Interviewer: The target is the adenylate kinase isoenzyme 6 homolog from Trichuris: MVRRSKPNFLIAGTPGTGKTTVCNRVVQLAPLELINLSNLAREHGFLKEFDDTFQCPVVDEDKLFSYVEKKLLQGNCIVDYHACDIFTPRTIDAVFVLRCDTEILYDRLVSRGYGPTKLQSNMECEIFDSLLEEAMNAFPHDHVFALKNNNEQDVEVNAKLIVSQYRSWKQPDDKRCSKKAGLCSSSE

The starting binder is a nanobody, numbered sequentially: QVQLQESGGGLVQPGGSLRLSCAASGRDPSIIRDGWFRQAPGKGREFVASIRRRTGNTDYTDSVKGRFTISRDNAKNTMYLQMNNLKPEDTATYYCARSLRSGGRGLESFYKHWGQGTQVTVSS

The predicted pose of the binder on its target:
């Protein structure tokens, strides 16, 4: 088990659900380091061939993860990404999955200029709860939060909730090392 | 160009076991997720299992949990589906698939490369 002085949070959601907006508000309220994975991949060239079907570059996941893993091991990060299971509980302590009503999401993606294939796949992802299910499959259920994020008031409420989790965060040892952690073995 | 080929299908009695293999040819260091889907006669293709290359995280549809195990041999660029305690309901054509994108765990529209399929029949 990796010991960190401060937690790492993942803010996940289908593109258009407001991840970046929520993250920006959180870092105004708490001293978490913001990591936007998509921007990092672009800025550092952690990209491979272009996928004509989805009209986006294929991310070089090995390079991207190797770069961010060092930051995550230090703790105190808030990560902005559209997928959850690139990470494990070893590096991410809680996952906040932003949800958006499908009519609102559709309008946002159209206004972003998404073509039909990209729009369809992202709407499917949200409609079938794909990202929430991904998070529930990859992380302990009591560390996964589904948050409605349709408007500015939701952003404020969600940011405050995330900050509350950050401020009340306790090391696994401080929580009496949950019985699931096998008698709080520090060697895990 | 990546090509996927399934093998290991066949006829088996209820309660029996089969191991499906999916060999990938061609260079592909970009793999994000490998998956198995199946299609029974007269039905749509449904998600069975997936494995995340980087983390090894596995996922299964409810009806196969505890009976099927997906795994991957990175050195051989091959993935497997161990199917135990097979039931007549498992009868289908099984397809392996590969995604180069994060997300879309059980959504076939996120998978770019597909095999040709191998038949699994569970019958007395």
């Amino acid at each position: 088990m990796v010991r960190r002085s401060k937690p790492n949070f993942l803010i996940a959601g289908t593109p258009g659900t407001g991840k970046t907006t929520v993250c920006n508000r959180v870092v105004q309220l708490a001293p978490l380091e913001l990591i936007n994975l998509s921007n990092l991949a672009r800025e550092h060239g952690f990209l491979k061939e272009f996928d004509d079907t989805f009209q986006c570059p294929v991310v070089d996941e090995d390079k991207l993860f190797s770069y961010v893993e060092k930051k995550l091991l230090q703790g105190n990060c808030i990560v902005d990404y559209h997928a959850c299971d690139i990470f494990t509980p070893r590096t991410i302590d809680a996952v906040f999955v932003l949800r958006c009503d499908t009519e609102i999401l559709y309008d946002r993606l159209v206004s972003r200029g998404y073509g039909p294939t990209k729009l369809q796949s992202n709407m499917e992802c949200e409609i079938f709860d794909s990202l929430l299910e991904e998070a529930m499959n990859a992380f302990p259920h009591d560390h996964v939060f589904a948050l409605k994020n349709n408007n500015e008031q939701d952003v404020e409420v969600n940011a405050k909730l995330i900050v509350s989790q950050y401020r009340s965060w306790k090391q696994p040892d401080d929580k009496r090392c949950s019985k699931k952690a096998g008698l709080c073995s520090s060697s895990e | 160009q990546v090509q996927l080929q399934e093998s290991g299908g066949g006829l088996v009695q209820p309660g029996g076991s089969l191991r499906l293999s999916c060999a990938a040819s061609g260079r592909d260091p970009s793999i994000i997720r490998d998956g198995w889907f199946r299609q029974a006669p007269g039905k749509g293709r449904e998600f069975v299992a997936s494995i995340r290359r980087r983390t090894g995280n596995t996922d299964y549809t409810d009806s196969v949990k505890g009976r099927f195990t997906i795994s991957r041999d990175n050195a051989k660029n091959t993935m497997y589906l161990q199917m135990n305690n097979l039931k007549p309901e498992d009868t289908a054509t099984y397809y392996c698939a590969r995604s180069l994108r994060s997300g879309g765990r059980g959504l076939e529209s996120f998978y770019k490369h597909w095999g040709q399929g191998t038949q699994v029949t569970v019958s007395s």

Where does it sit?

Designer: On a largely acidic surface. CDR1 and CDR2 face target E61, D62 and D85, while CDR3 reaches F54 and the helical stretch from S121 to E134. Every structure and outcome here is computed, not measured. Each candidate is compared with the template, the best design so far.

Interviewer: Take P29S with N57R. Binder P29 has a backbone hydrogen bond to target K48, and N57 rests against target A138. Better or worse?

Designer: Neither; predicted binding is about the same, so the template stays. S29 hydrogen-bonds to target E49 and R57 to the D85 backbone. Binder T55 loses that same backbone bond and R33 its E134 salt bridge, so gains and losses may cancel.

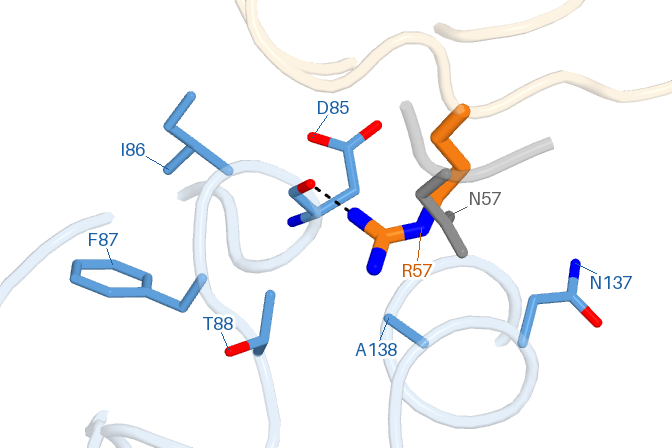
N57R near target D85 and A138, with the old side chain gray, the new one orange and target residues blue. Each close-up shows one of several predicted models, with close polar atoms joined by dashes; the text follows the consensus of the predictions, so the two can differ.

Interviewer: Binder R52 forms salt bridges with target E61 and D85, and R101 leans on target F54. Is R52I with R101V an improvement or a liability?

Designer: A predicted liability. The replacements still touch target D85, I86 and F54, but R52's bridges go, as do those from binder R54 and K112. Either mutation could be responsible.

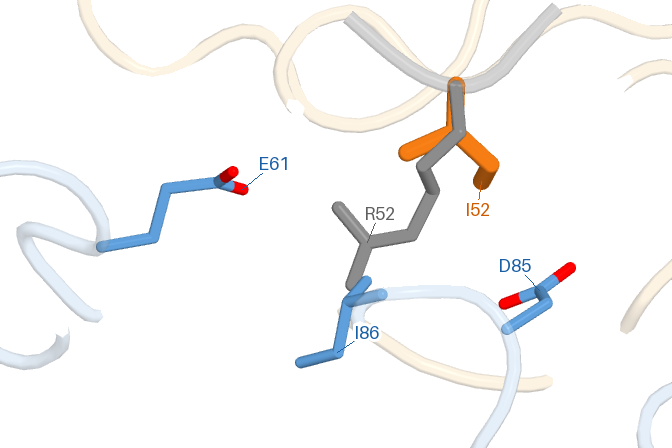
R52I beside target E61, D85 and I86.

Interviewer: Does N57R with G103F hurt? Binder N57 touches target A138, and G103 only grazes A83 and E134.

Designer: No, it is predicted to help, and this becomes the template. F103 nestles among target P15, H82, C125 and L131, while R57 hydrogen-bonds to the D85 and F87 backbones. The ring probably fills a fairly nonpolar hollow that glycine leaves empty, though it isn't tested alone.

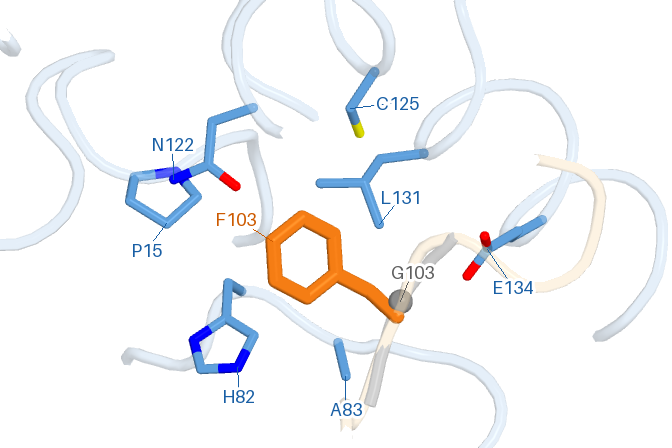
G103F among target P15, H82, C125 and L131.

Interviewer: Would I32R, S102W, R105K and F110Y be expected to raise or lower binding? In order, the old residues contact target E61, H82, E134, and S121 with C125.

Designer: They're predicted to lower it sharply. No reliable arrangement of the complex emerges. Tryptophan may be too bulky for the serine's place, but any of the mutations could contribute.

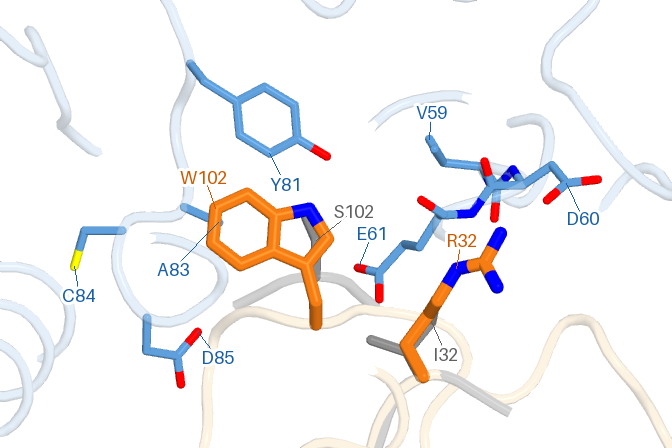
S102W and I32R laid onto the template's pose, near target E61, Y81 and D85.

Interviewer: Binder P29 now just brushes target K48 and E49. If P29L were built, would it beat the template?

Designer: Probably not; they're predicted to be even, and proline stays. L29 bonds to target K48 through its backbone, suggesting the side chain matters little here.

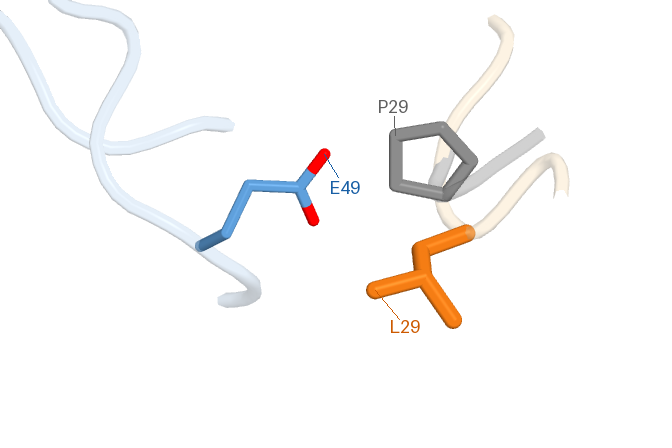
P29L beside target E49.

Interviewer: Label L100P, R101S, F103G and K112Y together: beneficial, detrimental or neutral? Binder L100 touches target V58, R101 meets F54 and N122, F103 occupies its hollow, and K112 pairs with target D51.

Designer: Strongly detrimental in the prediction, with no dependable pose. Removing the ring and a salt bridge while proline constrains the loop plausibly strips away too much support.

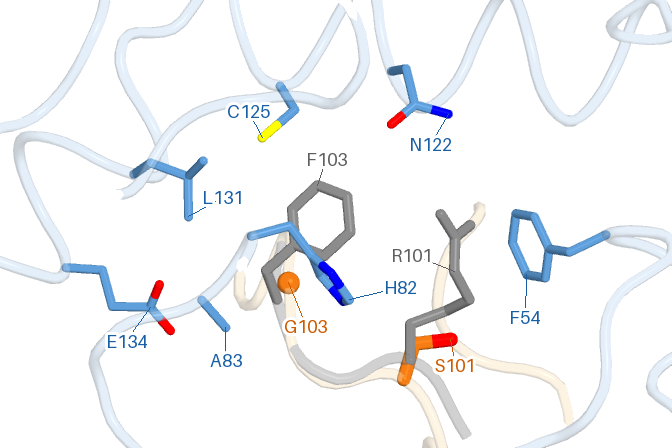
F103G and R101S near target F54, H82, N122 and L131.

Interviewer: Is R52V alone better or worse? The arginine bridges target E61 and D85 and touches I86.

Designer: Better, by prediction, and it is carried forward. V52 simply sits against target D85, while binder R33 gains a salt bridge to E61 and R57 one to D85. Removing one of several crowded arginines may let its neighbors pair up. So losing R52's charge needn't explain the R52I candidate's setback; isoleucine's shape or R101V might.

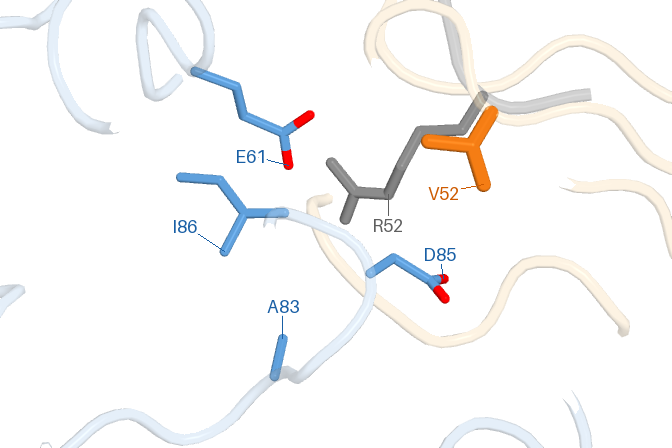
R52V beside target E61, D85 and I86.

Interviewer: Are R33Y, T55I, R101I and F110R an improvement or a liability? Binder R33 bridges target E61 and D85; the others touch target T88, F54 and S121, respectively.

Designer: A severe predicted liability, with no trustworthy complex to inspect. Swapping a ring for a charge at binder 110 could disrupt packing, but the cause isn't isolated.

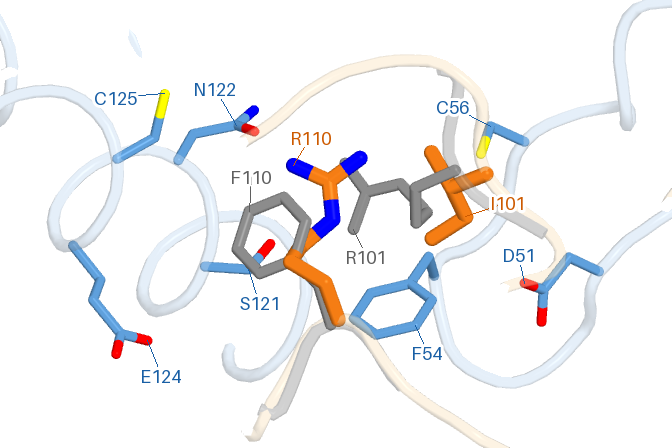
R101I and F110R laid onto the template's pose, near target F54, S121 and C125.

Interviewer: Do I31S, R33Y, R101Q and G106Y hurt? Binder I31 has no steady contact, R33 holds those bridges, R101 touches target F54, and G106 skims E134.

Designer: No, they're predicted to help, and all enter the template. Y33 hydrogen-bonds to target D85, Q101 keeps F54 and bonds to D51, and Y106 lies against E133 and E134. S31 still has no steady partner. Neutral hydrogen bonds and added surface coverage seem to suit this acidic site, though the credit can't be divided. R33Y is evidently tolerated in this company.

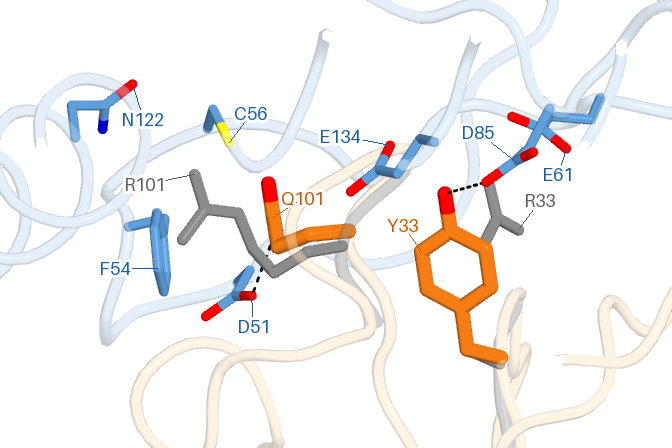
R101Q and R33Y near target D51, F54, E61 and D85.

Interviewer: Binder D59 touches target N137, and S109 hydrogen-bonds to target S121 and E124. Would D59E with S109L be predicted to raise or lower binding?

Designer: It's expected to lower it. E59 gains a hydrogen bond to target N137, but L109 offers only nonpolar contact with Q120, S121 and E124. That polar patch probably prefers serine's hydroxyl, although D59E may contribute.

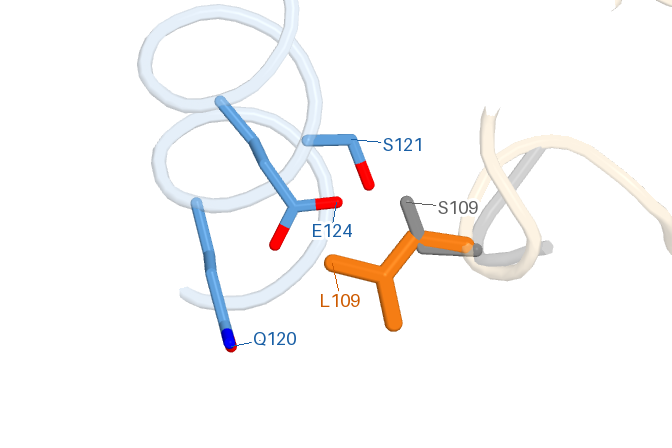
S109L against target Q120, S121 and E124.

Interviewer: Would a candidate with R57F, L100I, Q101R and L107S beat the template? Binder R57 bonds to target D85, F87 and N137; L100 touches V58; Q101 meets D51 and F54; and L107 covers E124 and C125.

Designer: Probably not; it's predicted to fall far short. F57 touches target D85, T88 and A138 but cannot replace arginine's polar bonds. R101 trades the D51 bond for one to N122, and S107 bonds to E124 but leaves C125. Those losses may outweigh I100's broader contact.

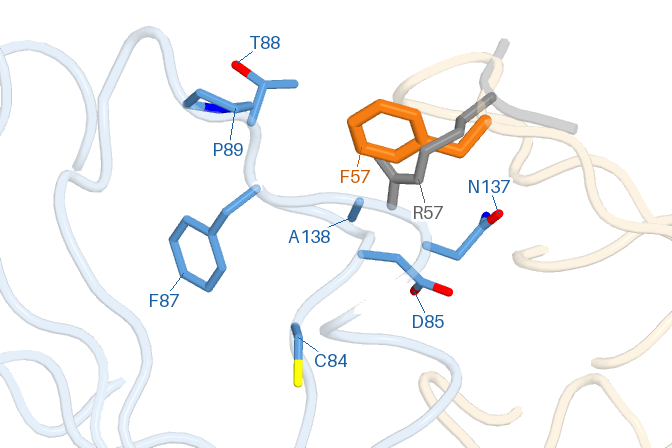
R57F near target D85, F87, T88 and A138.

Interviewer: Which label fits R105I with F110Y? Binder R105 bridges target D85 and bonds to E134 and N137, while F110 touches target F54, S121 and C125.

Designer: Detrimental, as modelled. Y110 keeps the ring's contacts and adds hydrogen bonds to the target's S121 and N122 backbones. I105 retains only E134, and binder Y33 also loses D85. Weakening the hold on that aspartate is a plausible cause.

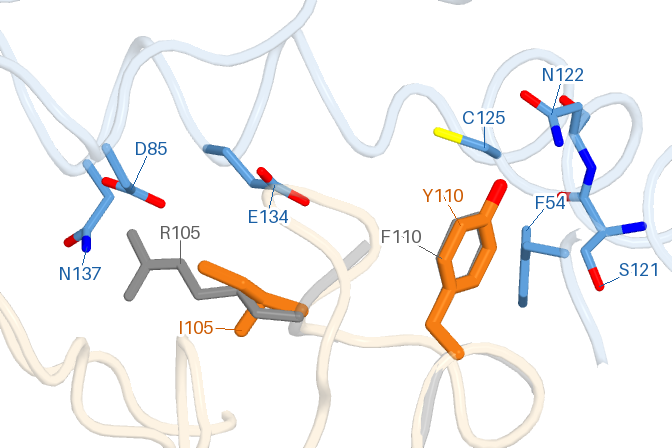
F110Y and R105I near target F54, D85, S121 and E134.

Interviewer: Better or worse with V52F, L100M, F110I and K112E? Binder V52 touches target D85, L100 touches V58, F110 meets F54, S121 and C125, and K112 bonds to D51 and T53.

Designer: Far worse, the prediction says, and no convincing pose is found. Glutamate facing target D51 would turn attraction into repulsion, and phenylalanine may crowd binder position 52, but both are inferences.

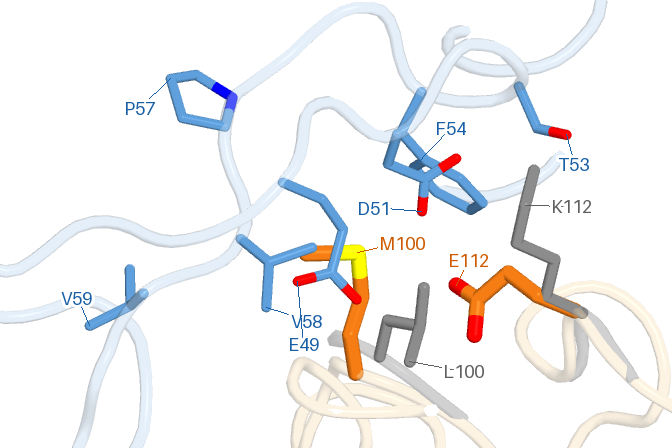
L100M and K112E laid onto the template's pose, near target D51, T53 and V58.

Interviewer: Are V52H, R57N, D59Q and F103N an improvement or a liability? Binder V52 touches target D85, R57 links D85, F87 and N137, D59 touches N137, and F103 fills its hollow.

Designer: A large predicted liability. H52 and Q59 gain hydrogen bonds to target E61 and N137, but N57 hardly reaches D85, and N103 keeps only H82. The new bonds apparently can't offset the lost network and nonpolar packing.

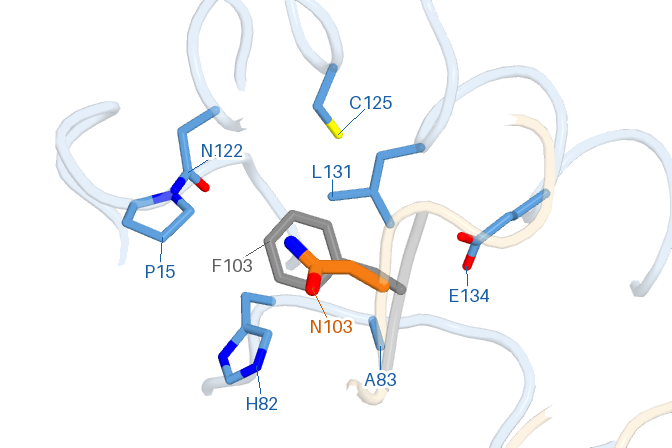
F103N among target P15, H82, C125 and L131.

Interviewer: Does P29F with R57P hurt? Binder P29 grazes target E49, while R57 bonds to D85, F87 and N137.

Designer: Yes, badly in the prediction, leaving no credible pose. Proline cannot supply arginine's bonds and may distort CDR2. Since binder position 29 tolerates leucine, R57P is the likelier cause, though phenylalanine isn't cleared.

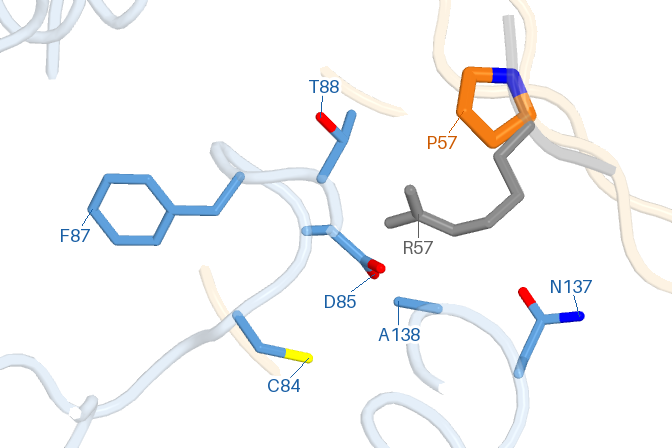
R57P laid onto the template's pose, near target D85, F87 and N137.

Interviewer: Which design is best overall?

Designer: The one carrying I31S, R33Y, R52V, N57R, R101Q, G103F and G106Y. It is predicted to bind far better than the start, with a confidently modelled interface: QVQLQESGGGLVQPGGSLRLSCAASGRDPSSIYDGWFRQAPGKGREFVASIVRRTGRTDYTDSVKGRFTISRDNAKNTMYLQMNNLKPEDTATYYCARSLQSFGRYLESFYKHWGQGTQVTVSS

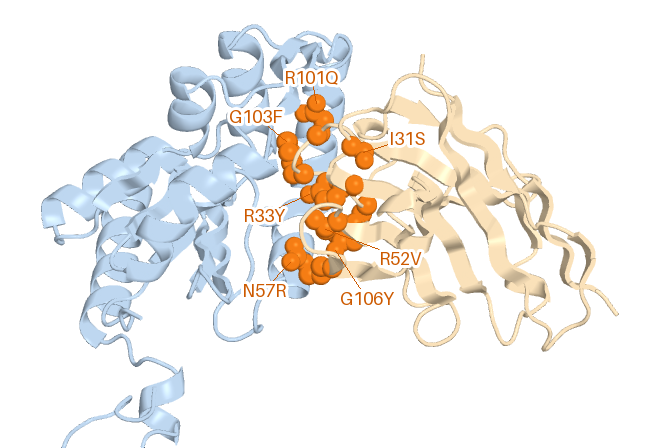
The final complex, with the target pale blue, the binder pale orange and side chains differing from the start as orange spheres.

Interviewer: What does this target want from a binder?

Designer: The predictions favor an aromatic ring at binder 103, among target P15, H82, C125 and L131, and another at 110, against F54 and C125. Around target D85, they favor arginines at binder 57 and 105, tyrosine at 33 and a compact valine at 52, the only gain traced to a single mutation. Binder Q101 and K112 suit target D51, S109 suits S121 and E124, and Y106 covers E133 and E134. Binder position 29 looks fairly permissive.

Mostly on the evidence of combined mutations, the predictions argue against shrinking F103, replacing R57 or R105 with nonpolar residues, removing S109's hydroxyl, or putting an acid opposite target D51. Even on this acidic surface, where a positive charge sits appears to matter more than how many there are.